A binder for this site had to cover exposed hydrophobic side chains while also accommodating the many charged groups around them. The target, a zinc finger CGNR domain-containing protein from Actinomycetes, presented leucine, valine and tryptophan amid numerous carboxylates and several arginines.

Target sequence: MELVLDFLNTVDVEQHADVLDDPVLWQAWLAERGLEPGDPEHVRAVRDGLRGLVGGAAAPPPPGSDVRVEVVDGMARLVAGKVSGAVLAAVSRLVVLGDWERMKICPADECQWAFFDRSRNRSRTWCSMQVCGNREKARAWRERARLS

Starting minibinder, 75 residues: RASLAEERATLRFYRLSQALIREFERDGSTSLTEAAERLYELFEAAGDTPEIRLIFRLALRSLYQRYEDLEEARR

A model of the two together, with the target as the first chain:
Amino acid sequence: MELVLDFLNTVDVEQHADVLDDPVLWQAWLAERGLEPGDPEHVRAVRDGLRGLVGGAAAPPPPGSDVRVEVVDGMARLVAGKVSGAVLAAVSRLVVLGDWERMKICPADECQWAFFDRSRNRSRTWCSMQVCGNREKARAWRERARLS
Amino acid sequence: RASLAEERATLRFYRLSQALIREFERDGSTSLTEAAERLYELFEAAGDTPEIRLIFRLALRSLYQRYEDLEEARR
């Protein structure tokens, strides 16, 4: 779960900044996680595709990536050395556990951060009510005031 | 264009921010407020560049998510 969130959050929509556009920072991001880069255009397509699936800006479906199955101590696992494979393996685990629908993008235009909805009924809309929920309430109030 | 000194500061801040997040996640005694204050101190020391701001914002979001994960685990 942490790997998927960290990967989806390599872009900051509000600041118009992207870790994938900074080769030095991208290298450090991969090194911290013990991952290999693979093809940069493929990685971007996977990230943007996954963000689109969970409520972000529309994008083509994420392309696939190679993984292998390892069996260790009687447990089968999907593994990959490249970041795109590792992320898709983690997504597959979330799907199997029924937790993929908890992965969401905050709908506030100036936020768009990915978050994991831990609420009991999977109904959380905003990444943070104190930051983004309240911001959207204020914006809606201003729009109603403008019409009056 | 970033100088070598600016790139070193960016990488140092990134590494320190990641270490702080791991420590916060591992050590349940550190409060979210305390962790955020330490991150602000690292940010001020690193300087105000677009890259440093990106790292700072990523790290804050990660701290909030880890805090929620820890609160869920305590139930």

The starting design engaged the target through its first and third helices. Each mutant was made from, and compared with, the best design so far, called the parent. All structures and binding effects were computed with a model rather than measured.

## Mutant 1: positions 14 and 68

With tyrosine 14 changed to histidine and glutamate 68 to arginine, predicted affinity moved sharply downward. In the parent, Tyr14 on helix 1 lay against target Leu25, Ala28, Trp29 and Glu32 and hydrogen-bonded to Arg33, while Glu68 on helix 3 formed a salt bridge with target Arg124. The mutant could not be placed reliably on the target. Histidine offers less packing surface and arginine reverses the charge, so either could have been responsible.

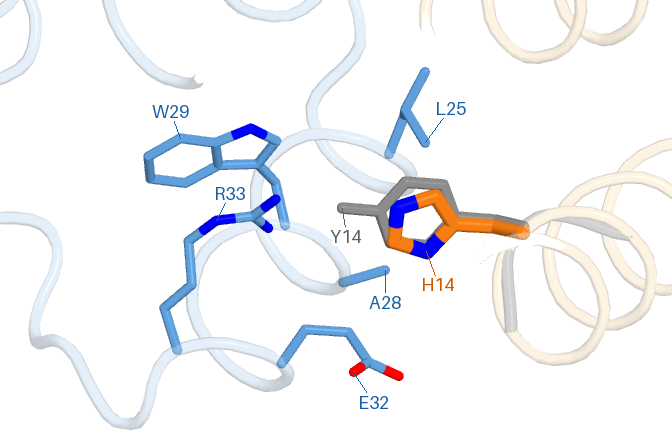
Tyrosine 14 (gray) to histidine (orange), overlaid on the parent's pose, with target Leu25, Ala28, Trp29, Glu32 and Arg33 in blue. These views use one predicted model apiece and draw its polar contacts as dashes; only those that persist from model to model count as bonds in the text.

## Mutant 2: positions 14 and 65

The mutant combining tyrosine 14 to methionine with glutamine 65 to leucine was compared with the parent, and its predicted binding was judged far worse. The parent's Gln65, on helix 3, touched target Leu5 and hydrogen-bonded to the backbone of Phe116. No dependable complex emerged, perhaps because neither hydrophobic replacement could reproduce its predecessor's hydrogen bond.

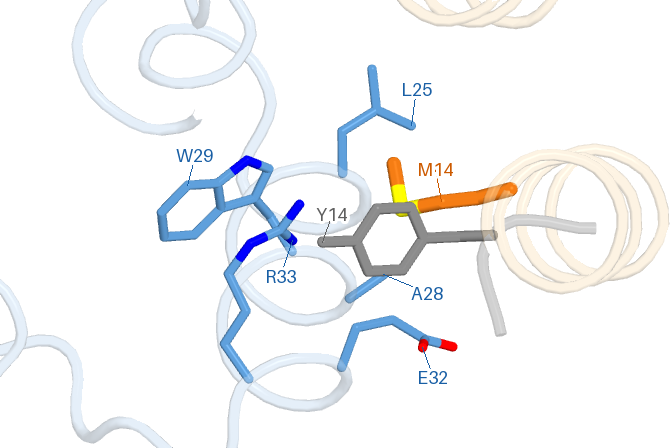
Tyrosine 14 to methionine, with target Leu25, Ala28, Trp29, Glu32 and Arg33.

## Mutant 3: positions 57 and 68

For arginine 57 to lysine with glutamate 68 to arginine, computed affinity declined steeply. Arg57 on helix 3 had formed salt bridges with target Asp12 and Glu14. The mutant's binding mode was unresolved, but lysine may span two carboxylates less well than arginine's broad guanidinium group, and Arg68 would be expected to repel target Arg124.

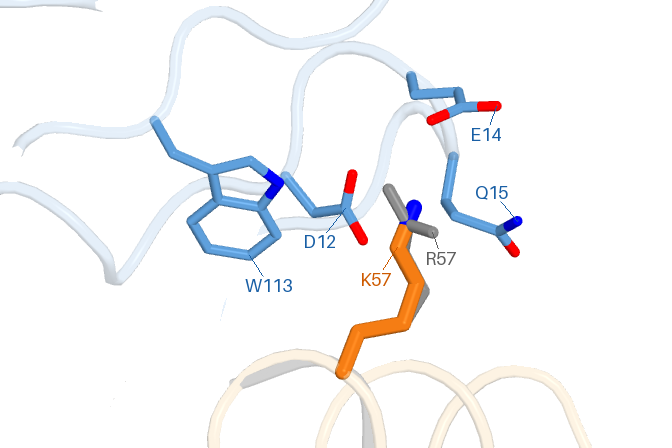
Arginine 57 to lysine, overlaid on the parent's pose, with target Asp12, Glu14, Gln15 and Trp113.

## Mutant 4: positions 58 and 65

Under the substitutions leucine 58 to glutamine and glutamine 65 to tryptophan, modelled affinity fell greatly. Leu58 on helix 3 had rested against target Asn9 and Trp113. No convincing arrangement was found, possibly because one substitution made a hydrophobic contact polar while the other crowded the target backbone at Phe116.

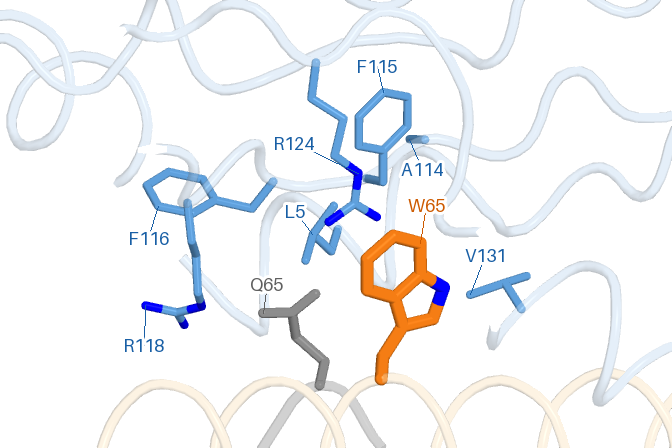
Glutamine 65 to tryptophan, with target residues including Leu5, Phe116 and Arg118.

## Mutant 5: positions 22 and 72

Arginine 22 to tyrosine with glutamate 72 to aspartate was assessed against the parent, and binding was predicted to be much poorer. Arg22 on helix 1 had paired with target Glu32, and Glu72 on helix 3 had leaned against target Arg118. The new contacts were uncertain, although neutral tyrosine cannot form a salt bridge and aspartate has a shorter reach than glutamate.

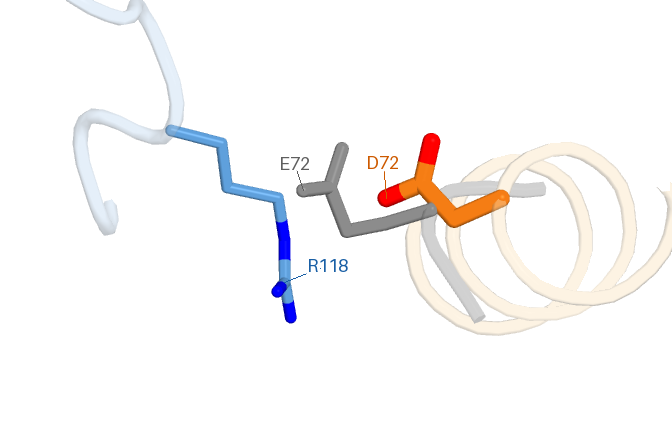
Glutamate 72 to aspartate, with target Arg118.

## Mutant 6: positions 18 and 68

For glutamine 18 to histidine with glutamate 68 to lysine, expected affinity dropped markedly. Gln18 on helix 1 had contacted target Glu32 and hydrogen-bonded to Arg33. The mutant had no well-defined orientation. A rigid imidazole may have missed that hydrogen bond, and lysine would have brought a positive charge toward target Arg124.

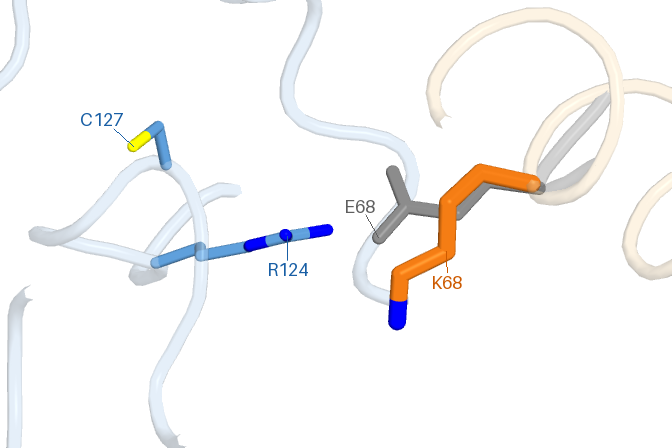
Glutamate 68 to lysine, overlaid on the parent's pose, with target Arg124 and Cys127.

## Mutant 7: positions 14 and 54

With tyrosine 14 changed to leucine and leucine 54 to valine, predicted affinity moved far downward. Leu54 on helix 3 had nestled against target Asp12, Ala17 and Val19. The complex could not be modelled with confidence. Both replacements were smaller, which suggested a loss of packing, and Leu14 had no hydroxyl to offer target Arg33.

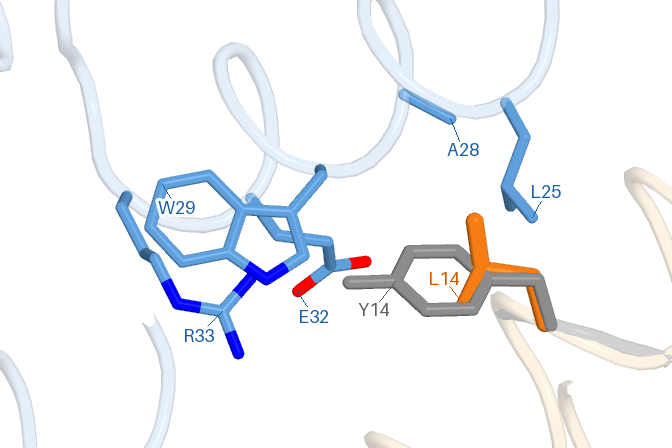
Tyrosine 14 to leucine, overlaid on the parent's pose, with target Leu25, Ala28, Trp29, Glu32 and Arg33.

## Mutant 8: positions 57 and 72

Arginine 57 to lysine with glutamate 72 to glutamine was weighed against the parent, and its computed binding was judged far weaker. No reliable placement was obtained. A second loss involving Lys57 suggested that target Asp12 and Glu14 needed more than a positive charge, but removing the carboxylate beside target Arg118 could also have mattered.

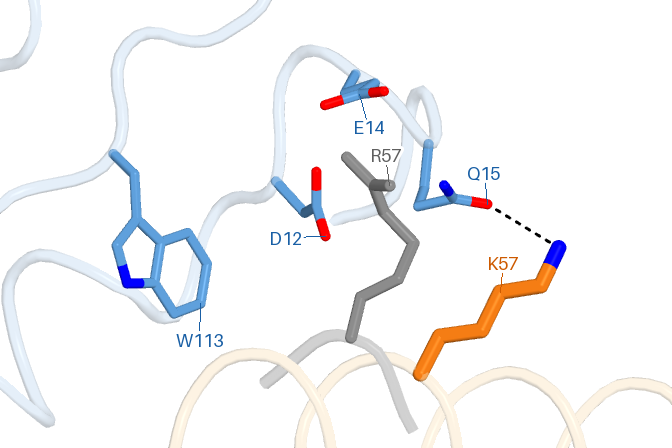
Arginine 57 to lysine, with target Asp12, Glu14, Gln15 and Trp113.

## Mutant 9: positions 62 and 68

For serine 62 to aspartate with glutamate 68 to asparagine, modelled affinity declined severely. Ser62 on helix 3 had only grazed target Asp6. The mutant's geometry remained uncertain, but Asp62 would have set two acids side by side, and Asn68 could not keep the salt bridge to target Arg124.

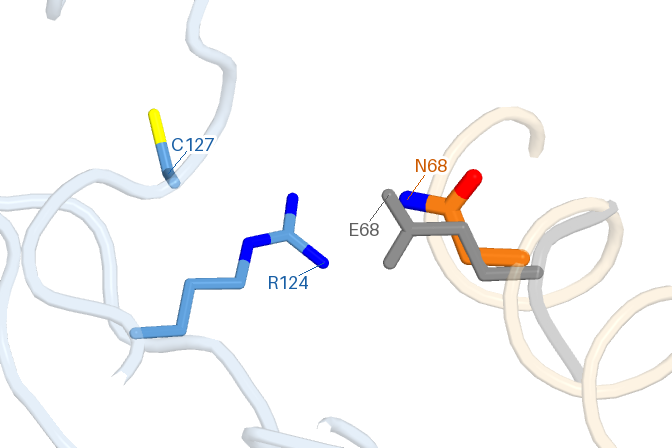
Glutamate 68 to asparagine, overlaid on the parent's pose, with target Arg124 and Cys127.

## Mutant 10: positions 22 and 53

Under the substitutions arginine 22 to asparagine and arginine 53 to tyrosine, predicted affinity fell steeply. Arg53 on helix 3 had made only marginal contact with target Gln15. Loss of the bridge from Arg22 to target Glu32 was thus the simpler explanation, although without a trustworthy complex an effect of Tyr53 could not be excluded.

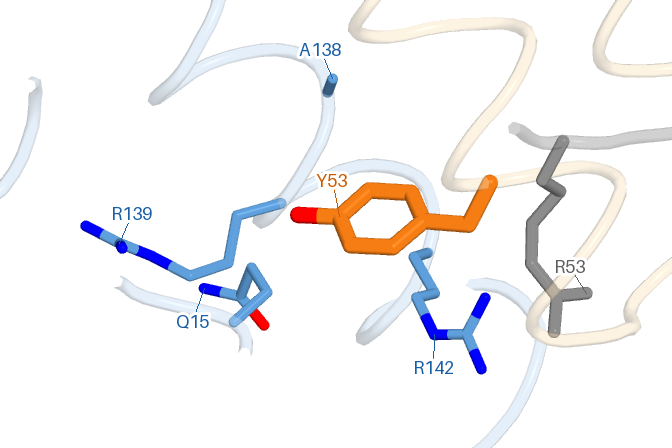
Arginine 53 to tyrosine, with target Gln15, Ala138, Arg139 and Arg142.

## Mutant 11: positions 25 and 66

Glutamate 25 to aspartate with arginine 66 to isoleucine was compared with the parent, and its predicted binding was judged worse. On helix 1, Asp25 stayed near the like charge of target Glu2. On helix 3, Arg66 had bridged target Glu2 and Asp6, whereas Ile66 found no consistent partner. Binder Gln65 and Glu72 also lost their packing against target Leu5 and Arg118, respectively, suggesting that the arginine had helped seat this end of the helix.

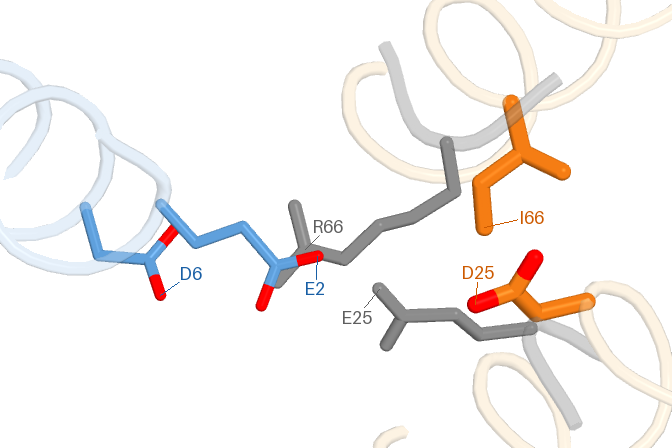
Arginine 66 to isoleucine and glutamate 25 to aspartate, with target Glu2 and Asp6.

## Mutant 12: positions 51 and 69

For glutamate 51 to tryptophan with aspartate 69 to glutamate, computed affinity declined sharply. Both original helix 3 residues lay near like charges, Glu51 by target Asp22 and Asp69 by target Glu2, although Asp69 also bridged target Arg118. The mutant's position could not be established. Tryptophan may have been too bulky, and Glu69 retained the negative charge on a longer side chain.

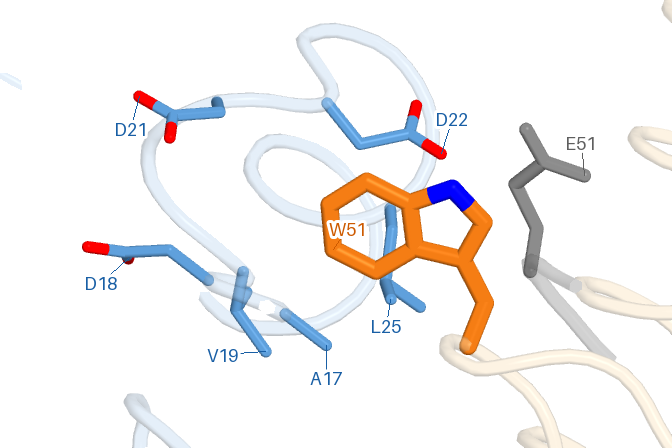
Glutamate 51 to tryptophan, with target residues including Val19, Asp22 and Leu25.

## Mutant 13: positions 18 and 53

With glutamine 18 changed to serine and arginine 53 to asparagine, expected affinity moved strongly downward. No credible binding mode was found. Serine was probably too short to reach target Glu32 and Arg33 as Gln18 had, while Asn53 removed a positive charge at the edge of an acidic surface.

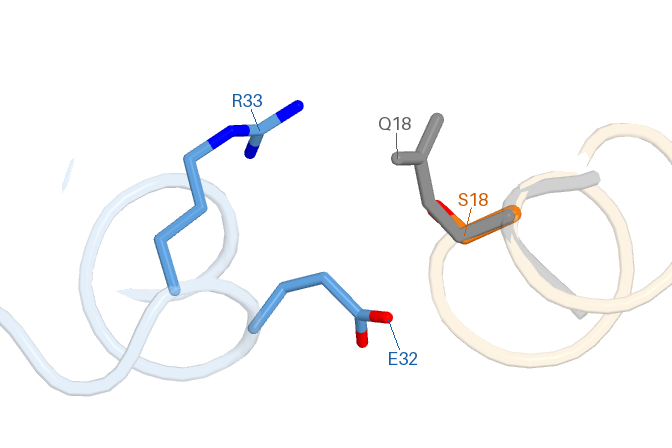
Glutamine 18 to serine, with target Glu32 and Arg33.

## Mutant 14: positions 62 and 69

Serine 62 to alanine with aspartate 69 to serine was assessed against the parent, and its predicted binding was judged far better. Ala62, like the serine before it, merely brushed target Asp6. Ser69 gave up the salt bridge to target Arg118 but hydrogen-bonded to both Arg118 and Glu2. Binder Glu72 took over the bridge, and binder Glu25 no longer lay close to target Glu2.

A hydroxyl can both donate and accept hydrogen bonds, so it plausibly suited a position between opposite charges better than a carboxylate did. Alanine may also have stabilized the helix, and the two effects were not separated. This mutant became the parent.

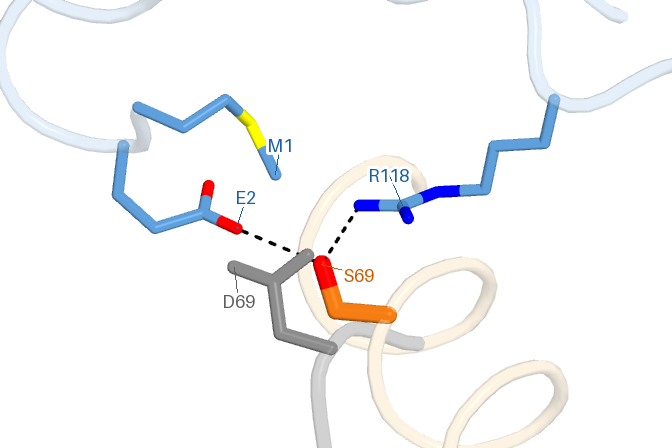
Aspartate 69 to serine, with target Met1, Glu2 and Arg118.

## Mutant 15: positions 7 and 51

For glutamate 7 to glutamine with glutamate 51 to serine, modelled affinity improved. Gln7 on helix 1 kept the contact with target Val24, while Ser51 replaced a like-charge encounter with target Asp22 by a hydrogen bond. Tryptophan had also removed this charge in mutant 12, so small size and polarity may have mattered too, although the accompanying substitutions differed. Both changes reduced negative charge near an acidic surface, and both were carried into the new parent.

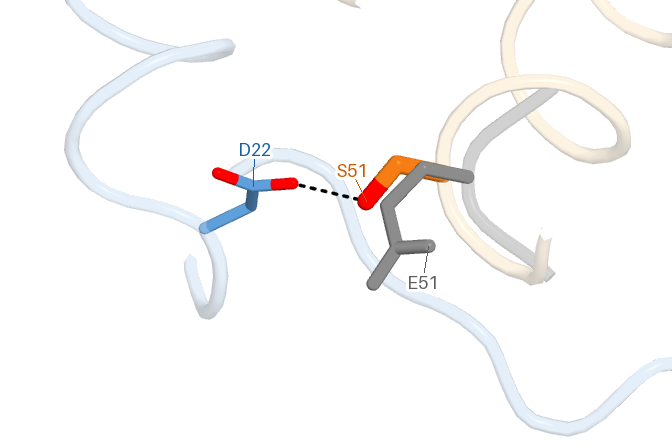
Glutamate 51 to serine, with target Asp22.

## Mutant 16: positions 68 and 72

Under the substitutions glutamate 68 to glutamine and glutamate 72 to aspartate, predicted affinity moved downward. In this parent, Glu68 lay against target Arg118 and bridged Arg124, whereas Gln68 scarcely reached either. Asp72 preserved both the packing and the salt bridge with target Arg118, making the lost charge at position 68 the likelier cause.

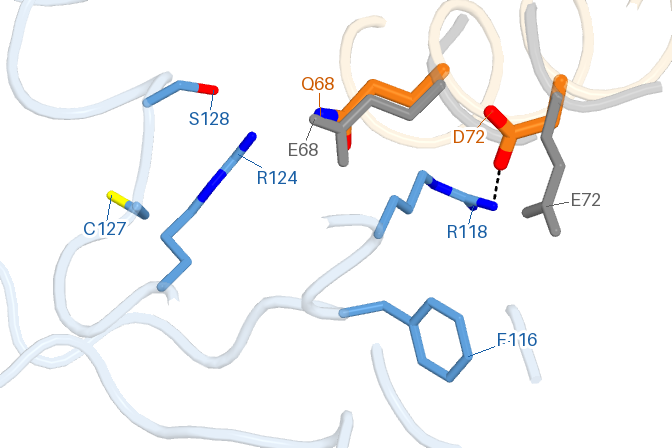
Glutamate 68 to glutamine and glutamate 72 to aspartate, with target residues including Arg118 and Arg124.

## Mutant 17: positions 18 and 68

Glutamine 18 to arginine with glutamate 68 to glutamine was compared with the parent, and its computed binding was judged worse. Arg18 gained a salt bridge to target Glu32 but exchanged the hydrogen bond to target Arg33 for a close approach of like charges. Gln68 again lost the bridge to target Arg124. The new ion pair apparently did not repay these costs.

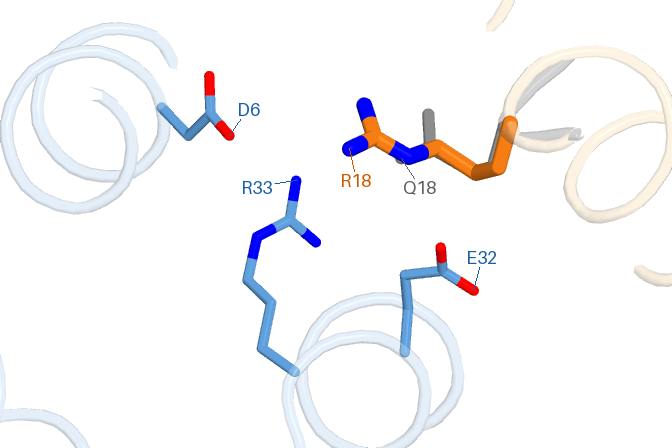
Glutamine 18 to arginine, with target Asp6, Glu32 and Arg33.

## The resulting design

Mutant 15 was the best design overall, carrying Gln7, Ser51, Ala62 and Ser69. It was predicted to bind far better than the starting design, and its interface was modelled with confidence.

Final sequence: RASLAEQRATLRFYRLSQALIREFERDGSTSLTEAAERLYELFEAAGDTPSIRLIFRLALRALYQRYESLEEARR

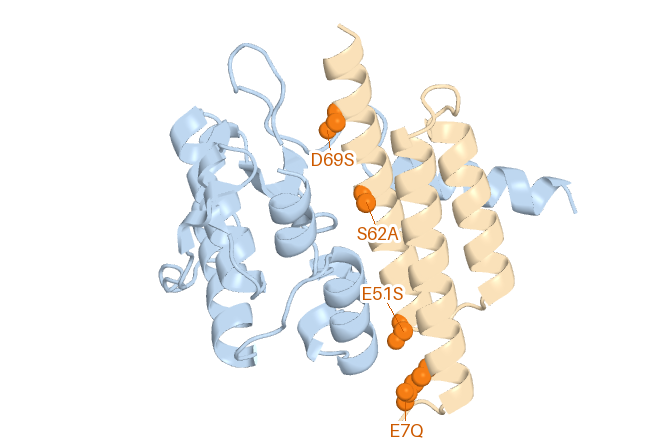
The final complex, with the target pale blue, the binder pale orange and the side chains that differ from the start as orange spheres.

Because substitutions came in pairs, preferences at single positions remained inferences. For packing, the predictions favored a binder with tyrosine at 14 against target Leu25, Ala28 and Trp29, leucine at 54 against Ala17 and Val19, and leucine at 58 against Trp113. Glutamine suited position 18, beside target Arg33, and position 65, beside target Leu5. The final model also placed binder Leu32 and Tyr64 on target Val131, Phe43 and Phe56 on target Trp141, and Tyr40 and Glu41 by target Arg144, although these positions were never varied.

Among charged residues, the predictions favored binder arginines at 22, 57 and 66, facing target Glu32, the Asp12 and Glu14 pair, and Glu2, respectively. They likewise favored glutamates at 68 and 72, facing target Arg124 and Arg118. They disfavored mutants that shrank the packing residues, neutralized or reversed Glu68, or put tryptophan at 51 or 65. At binder positions 51, 62 and 69, each near a target carboxylate, they favored avoiding acids and using small neutral side chains: alanine at 62 and hydrogen-bonding serines at 51 and 69.